Scientist: Which surface does this minibinder cover on its target, a THIF-type NAD/FAD binding fold domain-containing protein from Alteromonadaceae?
The target sequence is MNKALSEQQFVQYYRQILLPEVGEQGQQTLMSQHIMIVGIGGLGTHVAQQLAAAGIGHLHLVDDDKVDMSNLPRQILFNASSVGREKVECAAKEISKLNPDVTVRTYSEKFSEQFAQSLISRHSDVKQACQHNKLMVLDCSDNMPTRQLINAWCARQLIPLVSASVTAFSGQLMVVDAQRMSEAGCYHCVFSAKETLQTCSDMGVLGPMVSVIASMQALTAIRHVLTIGEKDNTLHIFDGLRLIWQSIVRHRDPQCTVCQHWQISPQEPLLSETNSFAQEAYS
The starting binder is SEEEEKIKRMLEKIRKIPQSEFKKHGIKVRINKKEEVLIGIFDKNGLQLLLPAPIKNEEDLDRLRASLGDFKPKHKEKFEIAINIQKKAIHS

Folding the sequences together gives this model.
């Protein structure tokens, strides 16, 4: 395992270490983890702050934008003095104040096909994290083309992906990884690259909605890293007007252009309400 | 209460919909023990999506429709059909 916690680190993370599901070993696991956050806007600033505070050892921040005055109500790492500066640099500065333990790498770039194609070859720390199964991607982007690209790249690289989105009073959250992909598929199995006509930036959104979804995304990342809680193969939807979470059970689309390269081992699923429901439909 | 009776009447109208109305579109609708409406979307390869919908009034079906905006057209179309059939039964 990694090095033992210092006295300062033990004090700093004590309240998390007290949780049996985390412990000292779980905290050390968080400190060795690499998380790439794509999009340092409403979701990304909350997620970066929360993961840094939790002691995720390595954050990779990807965004090509500069801070704008209109960002300030919901992009919590920025303030008036940040306006006009690179988002990733401003975020890295605030994270270093919050938790000097966290190593932050910034990428003032768009997550594009070119970026994705060269990411591992250009950055040895990312390559090493991938080789050791220590890299996870959190998609905090605000447009469908970028979300689809991130999903495709993560699927090809066998990198766990936690995708989230929020518009108005609606939020979405799902996990894609190698284990889930064989049965439940990926982001592209559910969402069309060509269907969405509006982006999150084209719709109104309320700061607390962003905070709720970002907190769930960060929690989901920690749960995945530490292998805690029950795994599910669902798409989570939050209805902010009714204050309820709904779960959509999803299955791999055999015609998915991203997932079609996966070999599906025959699995006889345990009987459940979902499986019983499916069998009744075919009888 | 009066509200509980209204919900029960609505769910009973949904229960009375012949499954053939859904099945011909690759849809199955069932009400579970928690009185949630389960909407299952099928294609030639089997069950693709299963959504439990806590439906207490007709507006809940409209909210469900709104939450599916980013889905693939083939999924959205089937959910729309399922919603419309249920709304029609509620009004009959």
């Amino acid at each position: 395992m990694n090095k033992a916690l210092s006295e300062q680190q033990f004090v700093q993370y004590y309240r998390q270490i007290l949780l049996p599901e985390v412990g000292e070993q779980g905290q050390q696991t968080l400190m060795s983890q690499h998380i790439m956050i794509v999009g340092i806007g409403g979701l990304g600033t909350h997620v970066a702050q929360q993961l840094a505070a939790a002691g995720i050892g390595h954050l990779h921040l990807v965004d090509d934008d500069k801070v704008d005055m209109s960002n300030l109500p919901r992009q919590i790492l920025f303030n008036a003095s940040s306006v006009g500066r690179e988002k990733v640099e401003c975020a890295a500065k605030e994270i270093s104040k919050l938790n000097p333990d966290v190593t932050v790498r910034t990428y003032s770039e768009k997550f594009s096909e070119q970026f994705a194609q060269s990411l591992i070859s250009r950055h040895s720390d990312v390559k090493q994290a991938c080789q050791h199964n220590k890299l996870m991607v959190l998609d905090c982007s605000d447009n469908m083309p970028t979300r689809q690209l991130i999903n495709a790249w993560c699927a090809r690289q066998l990198i766990p992906l936690v995708s989230a989105s929020v518009t108005a009073f609606s939020g979405q959250l799902m996990v894609v990884d190698a284990q889930r992909m064989s049965e439940a598929g990926c982001y592209h199995c559910v969402f069309s690259a060509k269907e969405t006509l509006q982006t999150c930036s084209d719709m109104g959104v309320l700061g607390p909605m962003v905070s709720v979804i970002a907190s769930m995304q960060a929690l989901t990342a920690i749960r995945h890293v530490l292998t805690i809680g029950e795994k599910d193969n669902t798409l989570h939807i939050f209805d902010g007007l009714r204050l309820i979470w709904q779960s959509i059970v999803r299955h791999r689309d055999p015609q998915c252009t991203v997932c079609q390269h996966w070999q599906i081992s025959p699995q006889e699923p345990l009987l459940s309400e979902t499986n019983s429901f499916a069998q009744e439909a075919y009888s | 209460s009066e509200e509980e009776e209204k919900i029960k009447r609505m769910l009973e109208k949904i229960r009375k919909i012949p499954q053939s109305e859904f099945k011909k579109h690759g849809i199955k609708v069932r009400i579970n023990k928690k009185e949630e409406v389960l909407i299952g979307i099928f294609d030639k390869n089997g069950l693709q999506l299963l959504l439990p919908a806590p439906i207490k009034n007709e507006e809940d079906l409209d909210r469900l429709r709104a939450s599916l905006g980013d889905f693939k057209p083939k999924h959205k179309e089937k959910f729309e059909i399922a919603i419309n059939i249920q709304k029609k039964a509620i009004h009959s």

Colleague: A patch of strands, loops and helices, mostly in the latter part of the chain, that mixes hydrophobic and charged side chains. The structures and outcomes here are all computed, and only experiments could confirm them.

Scientist: The first trial is A53L, in the binder's third strand. What does the alanine touch?

Colleague: The starting design has no reliable placement on the target, so its contacts are unknown. Leucine leaves predicted binding about the same and the placement just as uncertain. The start remains the current lead.

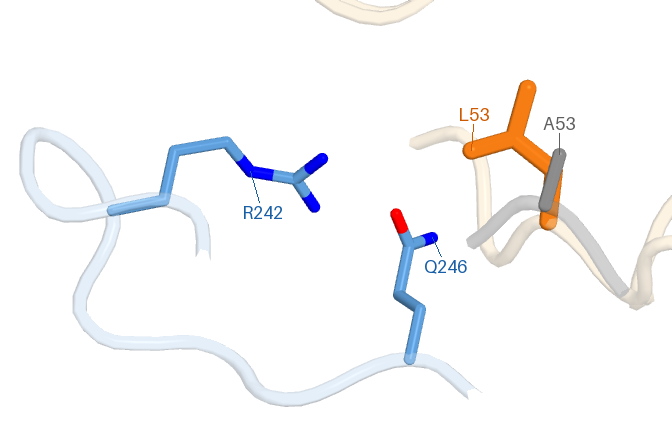
A53L near target R242 and Q246, with the old side chain in gray, the new one in orange and target residues in blue. In every panel, a dashed line is a polar contact in that particular model; the description keeps to bonds found in a majority of the models.

Scientist: What about N32R, in the first strand?

Colleague: The asparagine's partners are likewise unknown. The mutation is predicted to be harmless but brings no gain, so it is set aside. Arginine finds no lasting contact with the target.

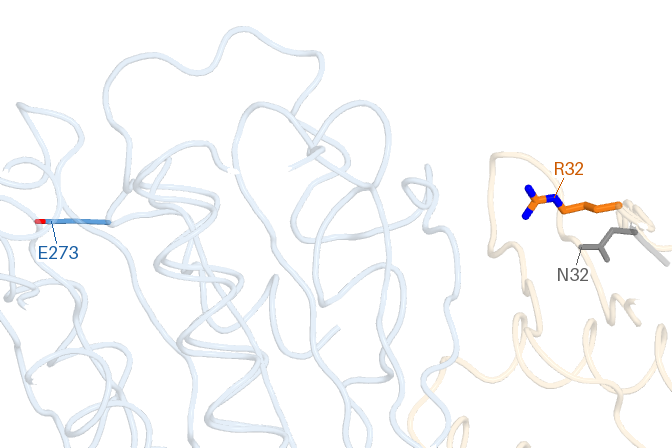
N32R near target E273.

Scientist: And K72Y, which puts an aromatic ring in a loop?

Colleague: Again, the old residue has no dependable contacts. This variant scores below the start and is still not reliably placed, leaving the cause unclear.

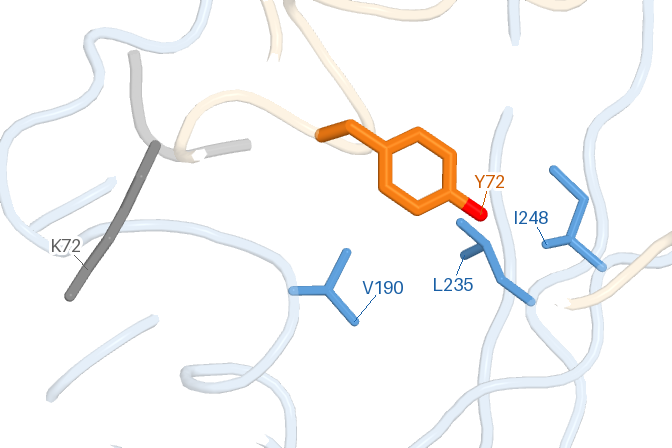
K72Y with target V190, L235 and I248.

Scientist: How does L50K fare, in the third strand?

Colleague: From a leucine with no established partners, it is predicted to diminish binding. A charge may suit this position poorly, but there is no trustworthy pose to check that against.

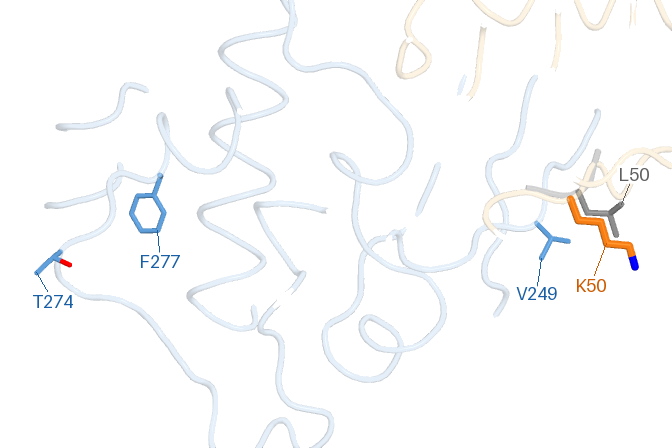
L50K with target V249, T274 and F277.

Scientist: K56E reverses the charge of a loop lysine whose contacts are also unknown. What happens?

Colleague: The modelled interface improves, and this becomes the current lead, with a pose clear enough to read. E56 itself makes no consistent contact. Removing a positive charge might ease the approach to target R242, but the contacts don't establish that.

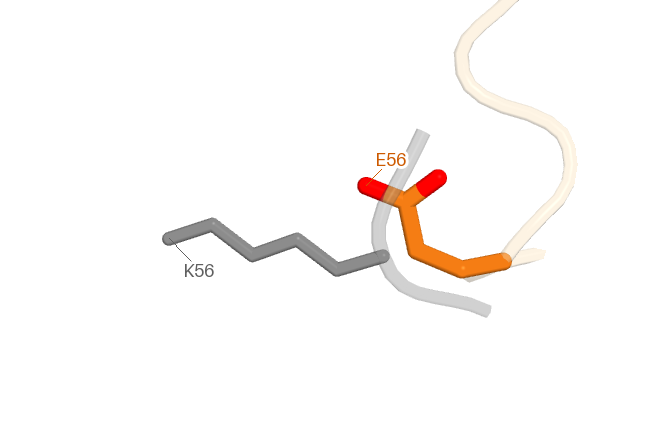
K56E, with no target residue close enough to draw.

Scientist: In this lead, binder L50 rests against target V249, and their backbones hydrogen-bond. What does L50M do?

Colleague: Predicted binding is weaker. Methionine keeps both interactions, while contacts shift elsewhere: binder E56 gains a salt bridge to target R242, for example, and binder Q48 loses its hydrogen bond to the backbone of target R252. No single cause stands out, and leucine stays.

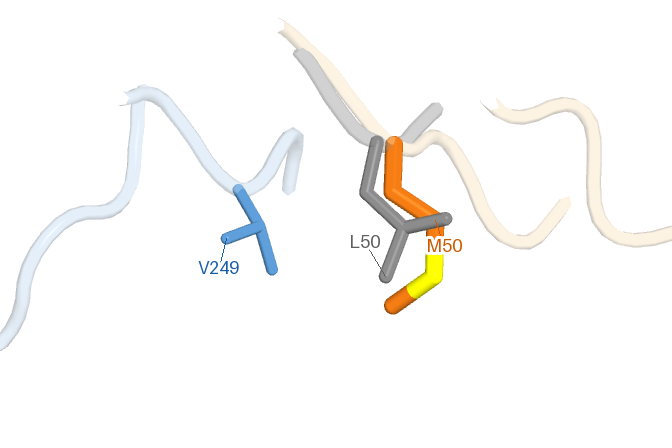
L50M beside target V249.

Scientist: Binder P73, in the fourth helix, only grazes target S192. How about P73F?

Colleague: It is predicted to be harmful. The binder no longer settles into a clear position, perhaps because proline's rigidity shapes this segment or the larger ring lacks room.

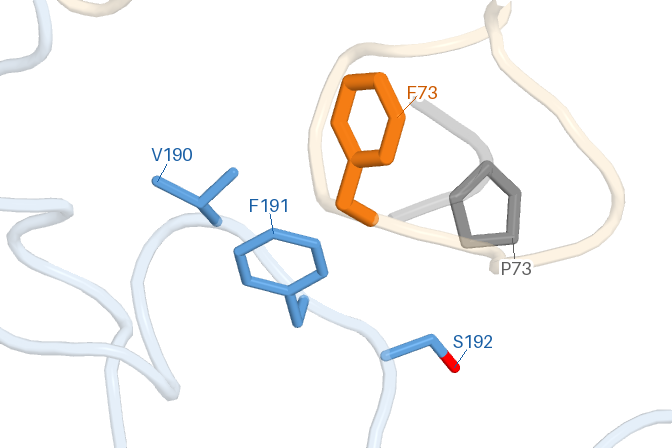
P73F with target V190, F191 and S192.

Scientist: L47M changes a loop leucine that lies against target H251. What is the result?

Colleague: The modelled interface deteriorates, and the placement becomes uncertain. Branched leucine may fit against the histidine ring better than flexible methionine does.

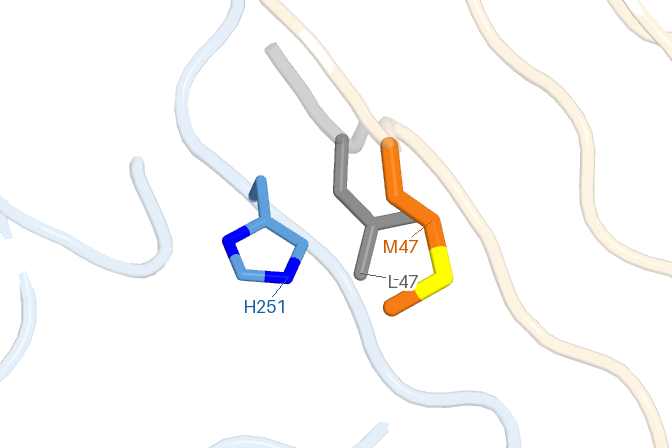
L47M beside target H251.

Scientist: Binder R63, in the third helix, forms a salt bridge with target D239 and leans on target L241 and R242, despite the latter's like charge. What comes of R63M?

Colleague: It scores below the current lead and has no dependable pose. Methionine offers a long side chain but no charge, so losing the bridge is a plausible cause.

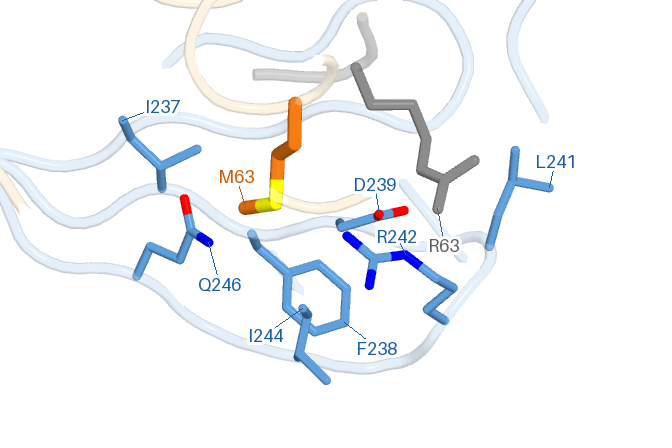
R63M with target D239, L241 and R242.

Scientist: On that helix, S67 hydrogen-bonds to target S170, makes a backbone-mediated hydrogen bond with target Q172 and touches target I237. And S67N?

Colleague: That mutation is predicted to diminish binding, and the pose loses definition. Asparagine is also polar, but may be too large for the space serine occupies.

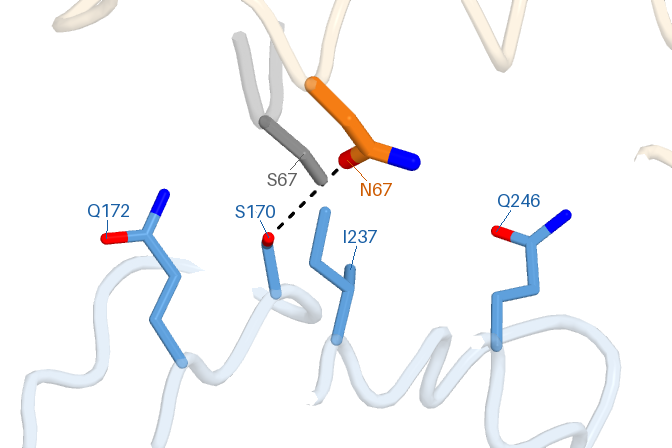
S67N with target S170, Q172 and I237.

Scientist: What if R63, the partner of target D239, is changed by R63T?

Colleague: Predicted binding is much weaker, with no reliable placement. Threonine lacks both charge and reach, and its branching suits helices poorly, which may explain why it fares worse than methionine.

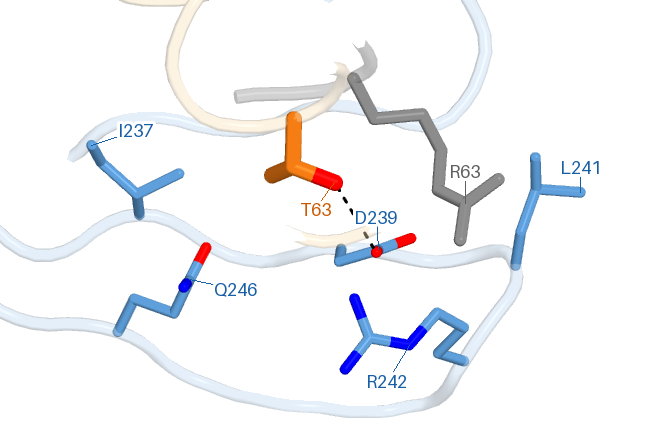
R63T with target D239, L241 and R242.

Scientist: R65K keeps the charge at a third-helix position that has no persistent target contact. How does it do?

Colleague: The modelled interface deteriorates sharply, and the pose becomes uncertain. The contacts don't explain this; arginine might be supporting the binder's own structure.

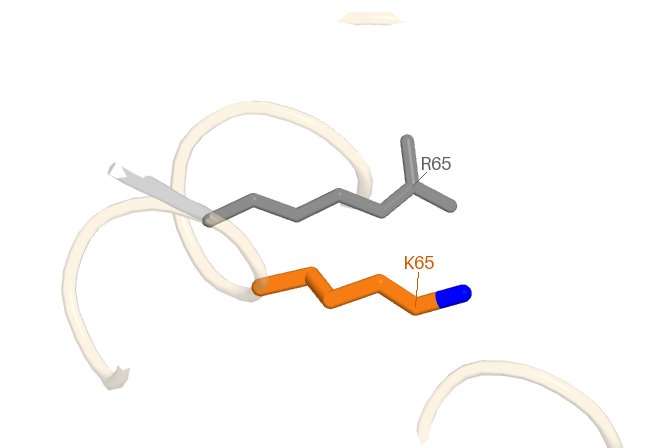
R65K, with no target residue close enough to draw.

Scientist: Binder P52, in the third strand, sits against target Q246. What does P52K do?

Colleague: It is predicted to boost binding greatly and becomes the current lead, retaining K56E. K52 forms a backbone-to-backbone hydrogen bond with target S247. The binder shifts, bringing its K28 and R30 onto target F277 and its L49 onto target I248, while its R63 leaves target L241 and its S67 loses the bond to target S170. Proline has no backbone NH to donate, so replacing it probably lets the strands pair more fully.

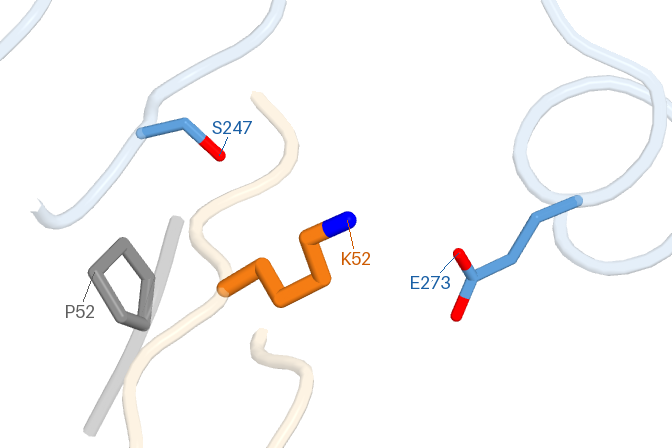
P52K with target S247 and E273.

Scientist: Binder K72 now lies along target H188 and C189, hydrogen-bonds to the backbones of target H188 and V190, and forms a salt bridge with target D253. What about K72V?

Colleague: It scores far below the current lead, and no clear pose survives. Valine cannot supply lysine's reach or charged tip. The earlier tyrosine also lacks that charge, consistent with a need for it here.

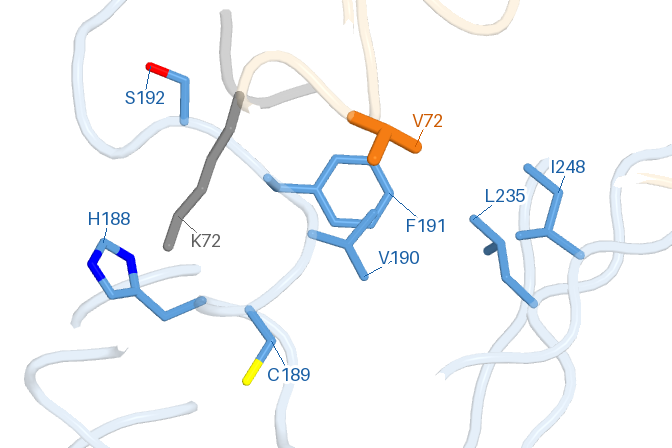
K72V with target H188, C189 and V190.

Scientist: Binder E56 just brushes target R242. Does E56D change anything?

Colleague: Predicted binding is essentially unchanged, so glutamate stays. Aspartate forms a salt bridge with target R242, and binder D43 is no longer close to the like-charged target D253. Either acid seems to serve, and an extra bridge need not bring a net gain.

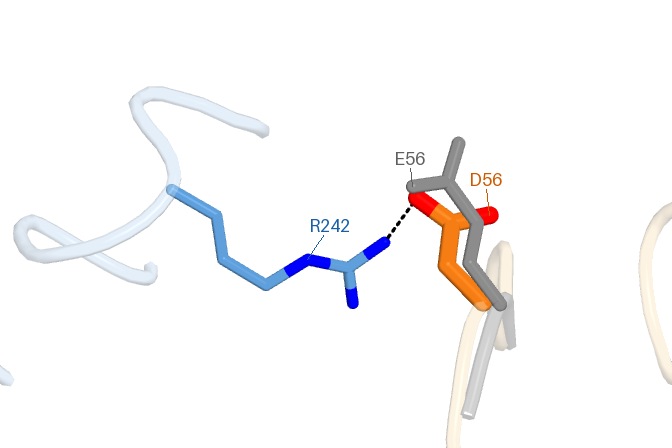
E56D beside target R242.

Scientist: Binder Q48, in the third strand, pairs its backbone with that of target H251. How does Q48R fare?

Colleague: It is predicted to be helpful and joins the current lead. Arginine keeps the pairing, hydrogen-bonds to the backbone of target R252, rests on target D253 and forms a salt bridge with target E273. A long, positive side chain likely suits these acidic surroundings.

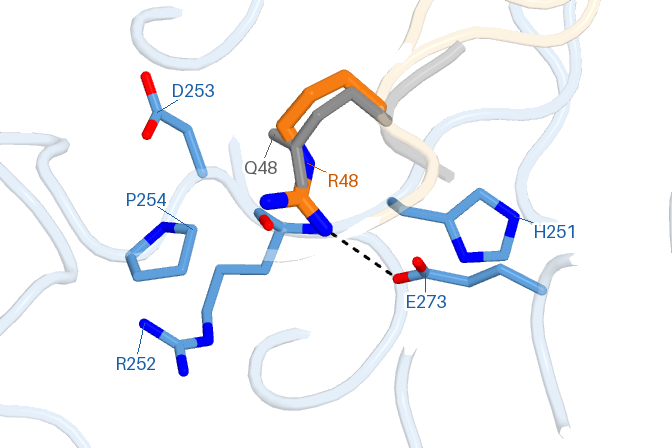
Q48R with target H251, R252, D253 and E273.

Scientist: Besides its backbone bond to target S247, binder K52 has a salt bridge with target E280 in this lead. What happens with K52Q?

Colleague: The variant scores about level, and lysine is kept. Glutamine loses the bridge but preserves the backbone bond, while binder R48 trades packing on target D253 for P254. This suggests that the gain from P52K comes mainly from removing proline, with the charge mattering little.

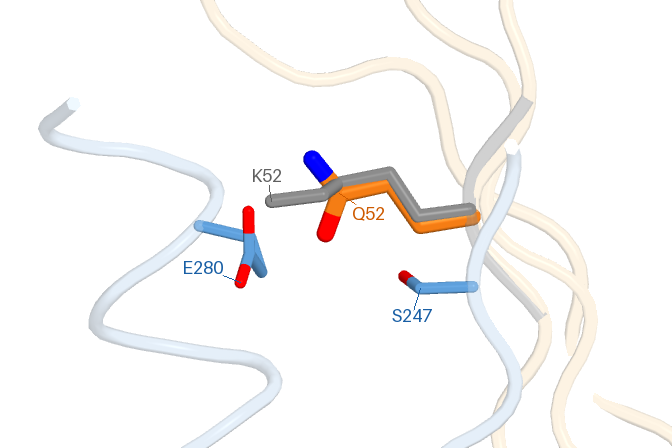
K52Q with target S247 and E280.

Scientist: Which design comes out best overall?

Colleague: The one carrying K56E, P52K and Q48R. It scores far above the start and has a confidently modelled interface.
Its sequence is SEEEEKIKRMLEKIRKIPQSEFKKHGIKVRINKKEEVLIGIFDKNGLRLLLKAPIENEEDLDRLRASLGDFKPKHKEKFEIAINIQKKAIHS

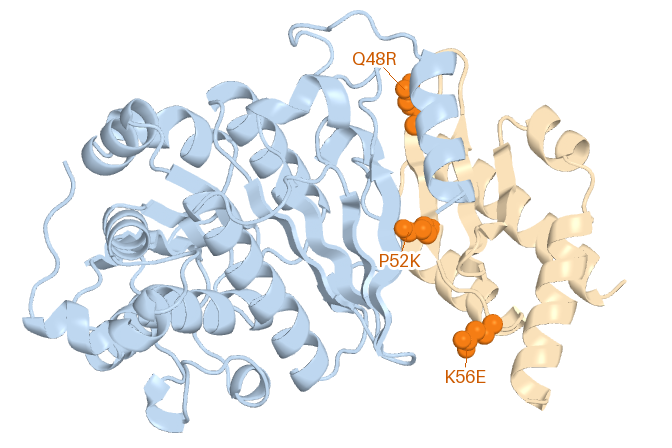
The final complex, with the target in pale blue, the binder in pale orange and side chains that differ from the start as orange spheres.

Scientist: So what does this target want from a binder?

Colleague: The predictions favor a strand whose positions 48, 50 and 52 pair through their backbones with target H251, V249 and S247. Arginine suits 48, reaching target E273, and lysine or glutamine suits 52. Leucine is preferred at 47, against target H251, and at 50, against target F277 and E280. Binder L49, L51 and F71 also cover target I248, though no trial tests them.

Around that strand, the predictions favor arginine at 63 for target D239, lysine at 72 for target D253 and the backbone near target H188, a small serine at 67 and an acid at 56. They argue against proline at 52, methionine at 47 or 50, uncharged replacements at 63 or 72, and assuming that R65 or P73 can be changed freely because it has little contact with the target.